# An antibody against a basic face of an XdhC Rossmann domain

A histidine sits in a short helix on this XdhC Rossmann domain-containing protein from unclassified Elusimicrobiota, offering a ring that can both hydrogen-bond and lie against nonpolar groups. Lysines and arginines are scattered across the same face, along with a patch of isoleucines and prolines. The binder was an antibody Fv, and each mutant was compared with the baseline, meaning the best design up to that point. All structures and binding changes here were computed, and none was measured.

Target sequence: MDKKTFVVIVTRGHMLDKECLAAAMKTSAPYIGMIGSRSKVPSAYKFLNKKGLHPEKDKRVYAPIGLNTGGKSPGAIAVSVLAEILAVHHGRDGKHMRL

Starting antibody: VH: EVQLVESGGGLVQPGGSLRLSCAASGFTFSDFYMHWVRQAPGKGLEWVGAIDSSDGDTNYADSVKGRFTISADTSKNTAYLQMNSLRAEDTAVYYCARGDDYYYSDYLDYWGQGTLVTVSS VL: DIQMTQSPSSLSASVGDRVTITCRASQVIDSYLAWYQQKPGKAPKLLIYAADYLQSGVPSRFSGSGSGTDFTLTISSLQPEDFATYYCQQDYDDPWTFGQGTKVEIK

Here is the predicted structure of the unmutated complex.
């Protein structure tokens, strides 16, 4: 992975997600997103901490992935993920355009 | 067909120990969290703890932390609750439940029928 | 810990009635809430997850709503098989906590 690669981790397997996150953290990728519940993300972080990796301190890591838009359908979640990636890519905070 | 069957409940004296088993079938065990939830007679539900079947990571309610241990044997599709230093207030029906998720949310979609633990002199 | 408070503690209703049960969280939990049904002598059964998603196989007369701190379970037309105790449960933070339950009795 290089600086032009945005990593998105969206697997069903708990162990596969943890392994993918560990591998992605060893790259220069500017964005690493992982889908997960409020239970799965802390569990994945504990696993990585045992390996000496600290995703909670890595500013490239976004877990759970996506902006908090409140949408729950797969399409709405995809929008929230892509919006987050675009905001990170362009150095923006994802806040409202509203004045 | 998802099935969860608890076993190992019974009568035990205060300070004693029991190990409960939750035999699971009908799904890929390592893809899910396994939870223990208890219900004292005539009372509501209380979460006890959970294990990530894939790597053995556990979490516990404060009321049982240090006394109870959750483990899993993926080769047997079985989760265990080792209960030590039992107290009268641990008397309850103990359920195991499968933890599933939909993107960001967690929930307990299948439950066993429960096993009764009675802690009494 | 996040406390979950249900209202009412019990209610009596007739077949065909619209029944509403509320659940309040002690802090904002967004939509991280599930509803369970428990019949006497049986294990709980999942009805609703993520505040308003109906679990597969659950009749469409059940619905959930709310976000933040205030949540509602609605049974649009009560049936005889809906006699049970209903629990809400938050999955926002450890430890997971349940409401104290609402017993629905048929008049």
């Amino acid at each position: 992975m290089d600086k032009k690669t945005f990593v998105v981790i969206v697997t069903r397997g708990h162990m596969l997600d943890k392994e993918c996150l560990a591998a992605a953290m060893k790259t220069s990728a500017p964005y690493i997103g992982m889908i997960g519940s409020r239970s799965k993300v802390p569990s994945a972080y504990k696993f990585l901490n045992k390996k000496g990796l600290h995703p909670e301190k890595d500013k490239r890591v976004y877990a759970p992935i996506g902006l908090n838009t409140g949408g729950k359908s797969p399409g709405a979640i995809a929008v929230s993920v892509l919006a987050e990636i675009l905001a990170v890519h362009h150095g923006r905070d994802g806040k409202h355009m509203r004045l | 067909e998802v099935q969860l069957v608890e076993s190992g409940g019974g009568l035990v004296q205060p300070g004693g120990s029991l190990r409960l088993s939750c035999a699971a079938s009908g799904f890929t065990f390592s893809d899910f969290y396994m939870h223990w939830v208890r219900q004292a007679p005539g009372k509501g539900l209380e979460w006890v703890g959970a294990i990530d079947s894939s790597d053995g990571d556990t979490n516990y309610a404060d009321s049982v932390k240090g006394r109870f241990t959750i483990s899993a044997d993926t080769s047997k599709n079985t989760a265990y609750l080792q209960m030590n230093s039992l107290r009268a207030e641990d008397t309850a029906v103990y359920y195991c439940a499968r933890g599933d998720d939909y993107y960001y949310s967690d929930y307990l979609d299948y439950w066993g029928q429960g096993t009764l633990v009675t802690v009494s002199s | 810990d996040i406390q979950m408070t249900q209202s009412p503690s019990s209610l009596s209703a007739s077949v065909g009635d619209r029944v509403t049960i509320t659940c309040r969280a002690s802090q904002v939990i967004d939509s991280y809430l599930a509803w369970y049904q428990q019949k006497p002598g049986k294990a709980p059964k999942l009805l609703i997850y993520a505040a308003d998603y109906l679990q597969s196989g659950v009749p469409s007369r059940f619905s959930g709503s709310g976000s933040g701190t205030d949540f509602t379970l609605t049974i649009s037309s009560l049936q005889p098989e809906d006699f049970a105790t209903y629990y809400c449960q938050q999955d926002y933070d450890d430890p997971w906590t349940f409401g104290q339950g609402t017993k629905v009795e048929i008049k």

Numbering runs sequentially along each chain, with no antibody scheme applied. Antibody residues are marked heavy or light, and unmarked residues belong to the target.

## The edges of the site

The mutant heavy Asp57His/light Tyr53Trp was predicted to bind more weakly than the starting design. Heavy Asp57, in CDR2, had formed a salt bridge with Lys46 and a hydrogen bond with Ser43, whereas the histidine only rested against Lys46. In light CDR2, tryptophan lay against Lys72 and Ser73 without the tyrosine's hydrogen bonds to their backbone, and light Ala50 lost its backbone bond to Lys72. Either substitution could have been responsible, and neither was kept.

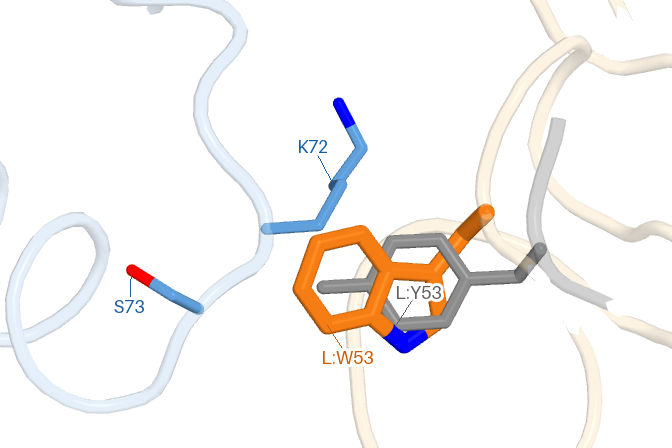
Light Tyr53Trp beside Lys72 and Ser73, with the old side chain in gray, the new one in orange and target residues in blue. Only one of the repeated predictions is pictured each time, with dashes for its possible hydrogen bonds; the text follows the consensus of the predictions, so the two can differ.

Heavy Phe32Ser, in CDR1, ranked about level with the baseline. The phenylalanine had leaned on Arg12, while the serine only grazed His14, and heavy Asp100 lost its salt bridge to Arg12. Heavy Asp31 settled against Gly13 and His14, which may have compensated. The phenylalanine stayed.

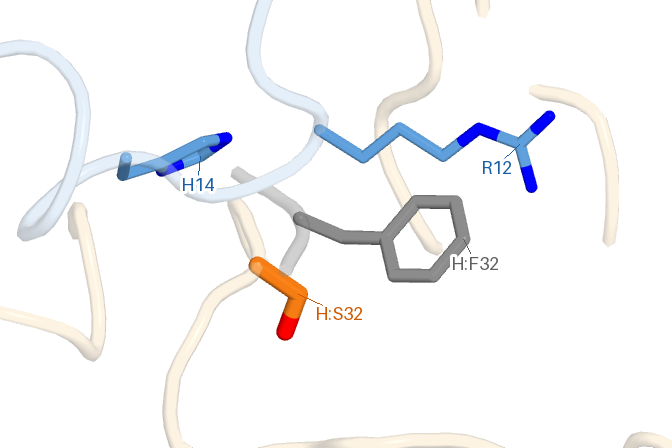
Heavy Phe32Ser with Arg12 and His14.

Light Tyr32Arg was expected to hurt binding. This CDR1 tyrosine had lain against Arg38, and the arginine still did, but it brought a second positive charge close to the target's. Repulsion was the likely cost, and the substitution was dropped.

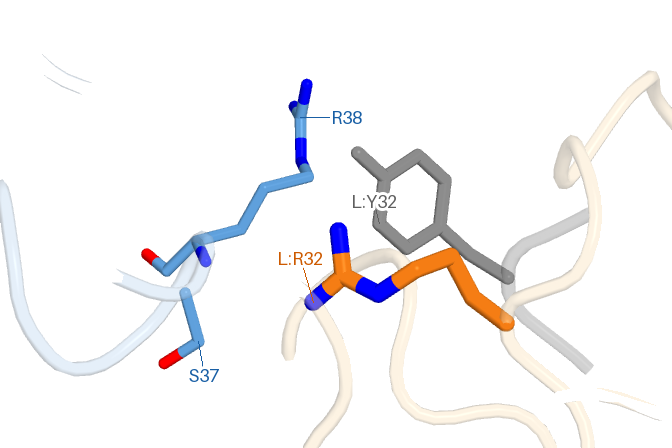
Light Tyr32Arg next to Ser37 and Arg38.

## Around His14 and Lys72

With heavy Tyr33Phe, the antibody was predicted to bind more tightly. The CDR1 tyrosine had nestled among His14, Ser39 and Lys40, hydrogen-bonding to Ser43 and the Ser39 backbone. Phenylalanine gave up those bonds but touched all the same residues. A buried hydroxyl has to repay the cost of leaving water, and this one perhaps did not. The mutant became the baseline.

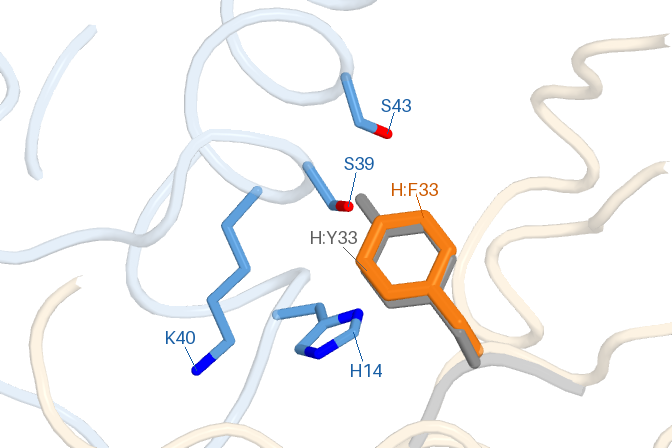
Heavy Tyr33Phe among His14, Ser39, Lys40 and Ser43.

Light Tyr53Thr made no appreciable difference to the ranking and was not adopted. Threonine only brushed Lys72, giving up the ring contact and the bonds to the backbone of Lys72 and Ser73. Those bonds therefore looked dispensable, so their loss alone was a poor explanation for the earlier double mutant.

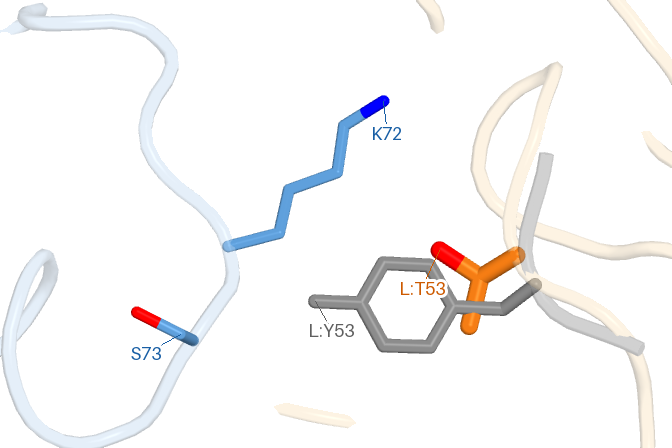
Light Tyr53Thr near Lys72 and Ser73.

Predicted binding was also about the same for heavy Ser105Thr, in CDR3. Both small side chains made only glancing contact with Ser37, so the extra methyl group found little to do. Heavy Asp101 lost its salt bridge to Lys40 at no evident cost, and the serine was retained.

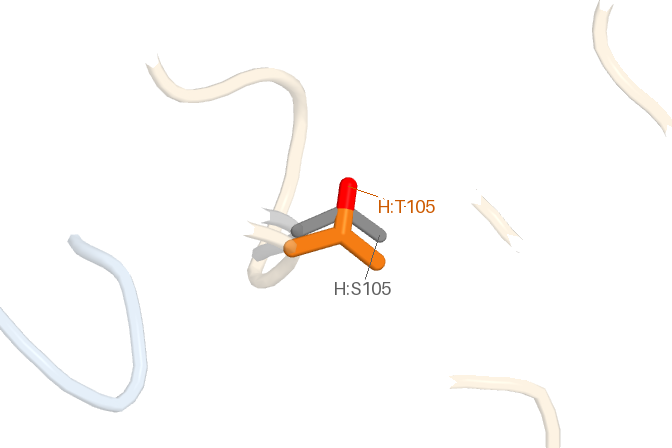
Heavy Ser105Thr, with no target residue close enough to be drawn.

Heavy Phe33His/Asp52Gln ranked far lower and was discarded. The baseline had held His14 and Ser43 with both residues: heavy Phe33 through its ring, and heavy Asp52 through hydrogen bonds, alongside a salt bridge to Lys18. The mutant could not be placed reliably on the target, leaving no new contacts to interpret. Making the ring polar while removing the charge may have undermined this region, but the two effects could not be separated.

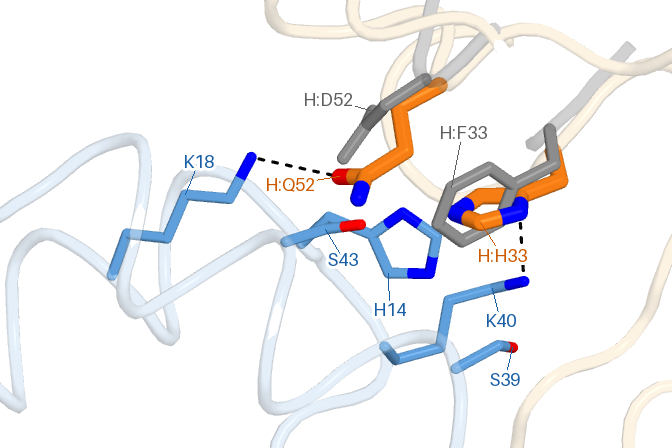
Heavy Phe33His/Asp52Gln with His14, Lys18, Ser39, Lys40 and Ser43.

Heavy Asp31Gln left the ranking essentially unchanged. The aspartate had bonded to His14 through its own backbone, while the glutamine merely skimmed Arg12 and Lys40. This CDR1 position seemed to need neither that bond nor its charge, and the baseline stood.

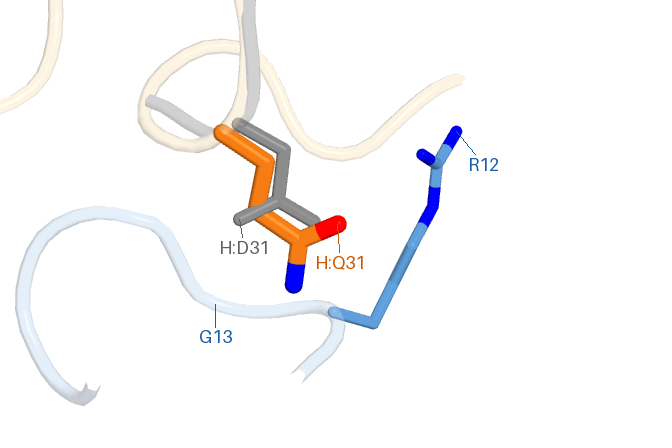
Heavy Asp31Gln near Arg12 and Gly13.

## Heavy CDR3 and the hydrophobic patch

Heavy Ser53Thr/Asp100Asn was expected to help binding. Neither position, in CDR2 and CDR3 respectively, held a steady target contact before or after; the starting salt bridge from heavy Asp100 to Arg12 was already absent in this baseline. The contacts did not explain the gain, and neither substitution could be credited alone. Both were carried forward.

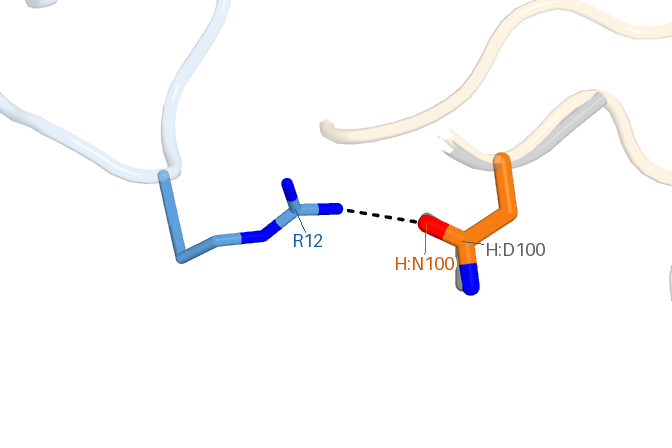
Heavy Asp100Asn with Arg12.

The mutant heavy Asn100Trp/Tyr103Trp was predicted to bind much more weakly. Heavy position 100 still made no steady contact. Heavy Tyr103 had covered Ile35, Pro74 and Ile77, with a backbone-to-backbone hydrogen bond to Ser37. Tryptophan kept Ile35 and Ile77 and reached Ile65 and Val81, but lost Pro74 and that bond. Light Ala50 and light Asp52 also lost their polar links to Lys72. The added bulk at either position may have shifted the fit, and the pair was rejected.

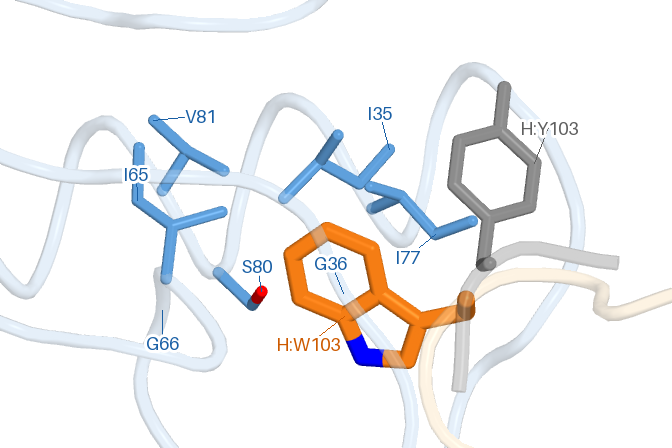
Heavy Tyr103Trp among Ile35, Ile65, Ile77, Val81 and neighboring target residues.

Heavy Ser105Tyr ranked higher and became the baseline. Where serine had hardly reached Ser37, tyrosine extended to Lys72 and lay against it. A lysine's long hydrocarbon stem and charged tip both suit an aromatic ring, which could explain why tyrosine achieved what threonine had not.

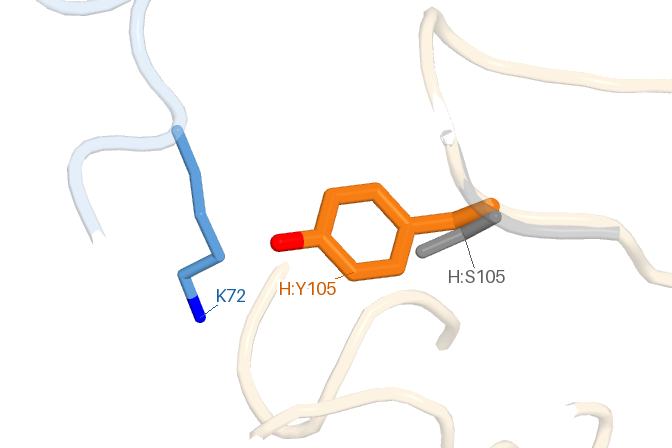
Heavy Ser105Tyr beside Lys72.

For heavy Tyr104Asn, the prediction was weaker binding. The tyrosine had rested on Pro64 and Ile77 and hydrogen-bonded to the Ile65 backbone. Asparagine made only faint contact with Gly36, Ser37, Arg38 and Pro64, and the heavy chain's hold on His14 and Ser39 loosened too. It was probably too short and polar to cover the patch, so the tyrosine remained.

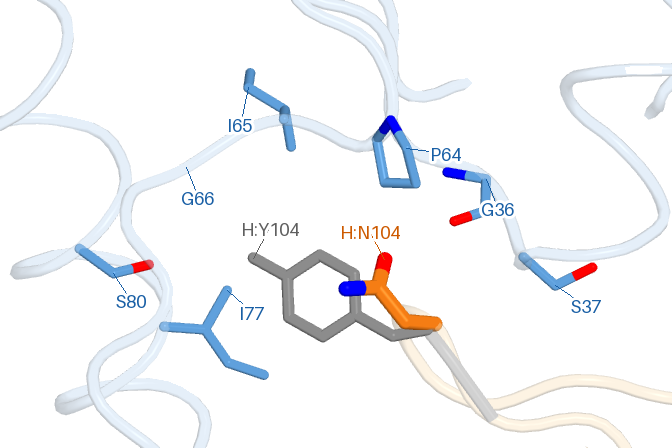
Heavy Tyr104Asn with Gly36, Ser37, Pro64, Ile65 and Ile77.

Heavy Tyr105Gln ranked lower and was set aside. Glutamine lost the contact with Lys72 and only brushed Ser37, as serine and threonine had, while heavy Tyr102 lost its hydrogen bond to the Lys72 backbone. A longer polar side chain apparently could not stand in for the ring.

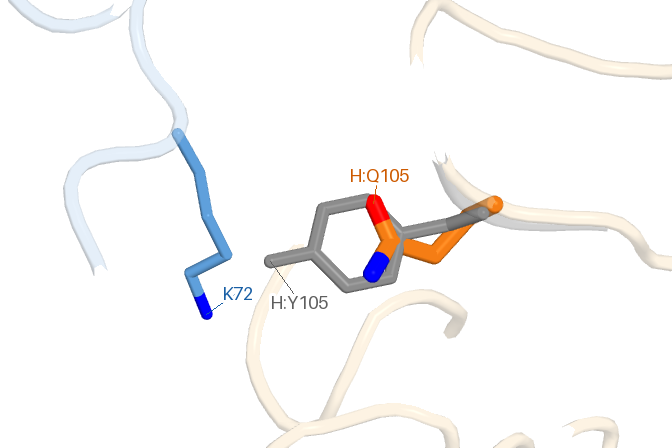
Heavy Tyr105Gln near Lys72.

Heavy Tyr103Lys was expected to hurt and was not kept. The lysine still touched Ile35 and Ile77 but missed Pro74, and some heavy-chain contacts with His14 and Ser39 disappeared. A flexible, charged side chain was plausibly a poor match for this nonpolar surface. Like the tryptophan before it, it left the proline uncovered.

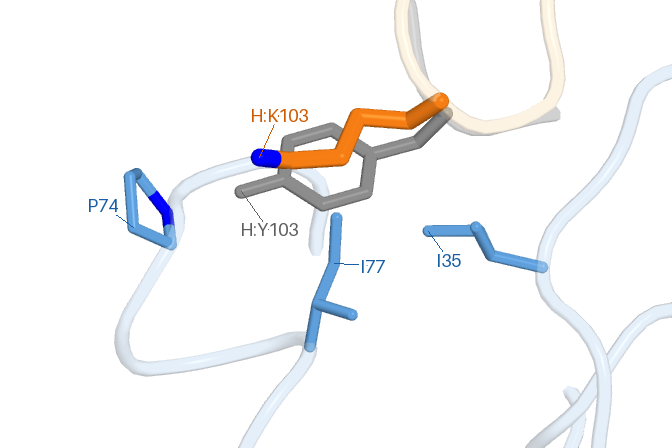
Heavy Tyr103Lys against Ile35, Pro74 and Ile77.

## The heavy-chain aspartates and their neighbors

Heavy Asp57Thr/Tyr105Pro fell far lower in the ranking and was discarded. It removed the carboxylate that had engaged Lys46 and Ser43, together with the ring beside Lys72. No trustworthy arrangement of the complex emerged, so the new contacts were unknown. Proline might also have distorted CDR3, though the loss could not be assigned to either substitution.

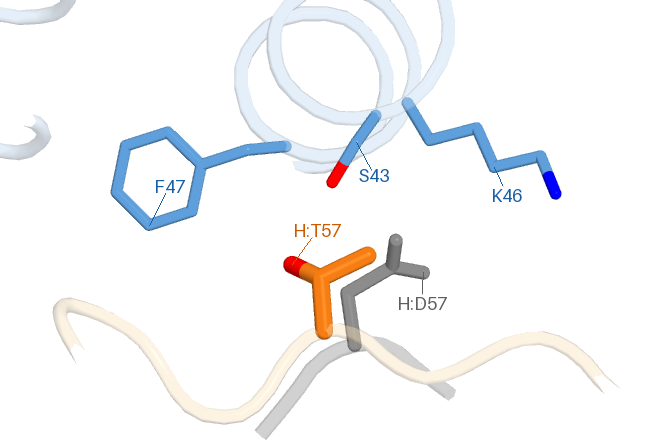
Heavy Asp57Thr with Ser43, Lys46 and Phe47.

Heavy Asp55Ser was predicted to bind about as tightly as the baseline, which stayed in place. Serine kept this CDR2 position's contact with Phe47 but gave up the salt bridge to Lys18. Heavy Asp106 gained a salt bridge to Lys40 while losing its bond to the Ser39 backbone. Lys18 also had heavy Asp52 as a partner, which may have made the charge at heavy position 55 expendable.

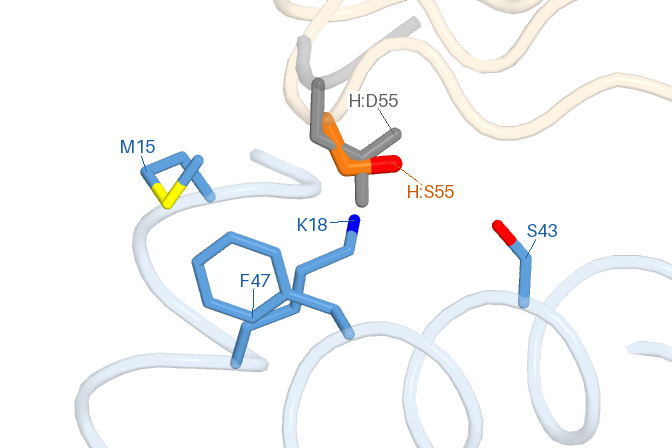
Heavy Asp55Ser near Met15, Lys18, Ser43 and Phe47.

Much weaker binding was predicted for heavy Tyr104Asp/Asp106Thr. At heavy position 104, aspartate kept Pro64 but lost Ile77 and the Ile65 backbone bond. At heavy position 106, threonine still bonded to Ser37 but lost the aspartate's bonds to Ser39. Heavy Tyr102 and heavy Tyr103 picked up some of the abandoned contacts, while the grip on His14 slackened. The result fitted the earlier cost of replacing heavy Tyr104, although the share of each substitution was unknown. Neither was kept.

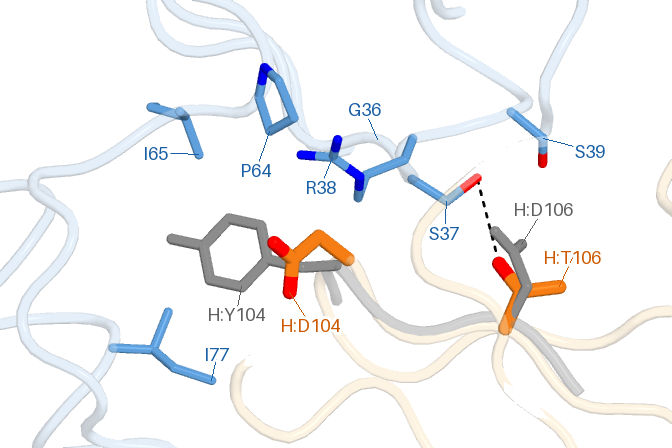
Heavy Tyr104Asp/Asp106Thr with Ser37, Ser39, Pro64, Ile65 and Ile77.

## The whole interface

The best design carried heavy Tyr33Phe/Ser53Thr/Asp100Asn/Ser105Tyr and an unchanged light chain. It ranked far higher than the starting antibody, and its interface was predicted with confidence.

Final antibody: VH: EVQLVESGGGLVQPGGSLRLSCAASGFTFSDFFMHWVRQAPGKGLEWVGAIDTSDGDTNYADSVKGRFTISADTSKNTAYLQMNSLRAEDTAVYYCARGNDYYYYDYLDYWGQGTLVTVSS VL: DIQMTQSPSSLSASVGDRVTITCRASQVIDSYLAWYQQKPGKAPKLLIYAADYLQSGVPSRFSGSGSGTDFTLTISSLQPEDFATYYCQQDYDDPWTFGQGTKVEIK

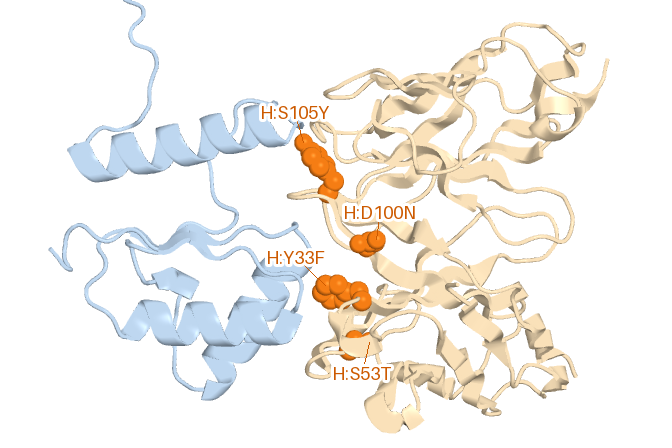
The final complex, with the target in pale blue, the antibody in pale orange and side chains that differ from the start as orange spheres.

The predictions favored aromatic side chains at the heart of this interface: phenylalanine at heavy 33 against His14, tyrosines at heavy 103 and 104 over the isoleucine and proline patch, and tyrosine at heavy 105 beside Lys72. Light Tyr32 suited Arg38 better than a positive charge did.

Around those rings, the favored design kept heavy Asp52 at His14 and Lys18, heavy Asp57 at Lys46, and heavy Asp106 at Ser37 and Ser39. Each was replaced only in double mutants, so their individual importance remained uncertain, as did the separate roles of heavy Thr53 and heavy Asn100. Heavy 31, 32 and 55 and light 53 tolerated the single substitutions tried.

The computed results argued against putting a positive charge beside Arg38, trading the rings at heavy 103 to 105 for polar or charged side chains, or adding tryptophans at heavy 100 and 103 together. What they favored for this target was well-fitted rings on its nonpolar surfaces, with acidic partners for the basic residues around them.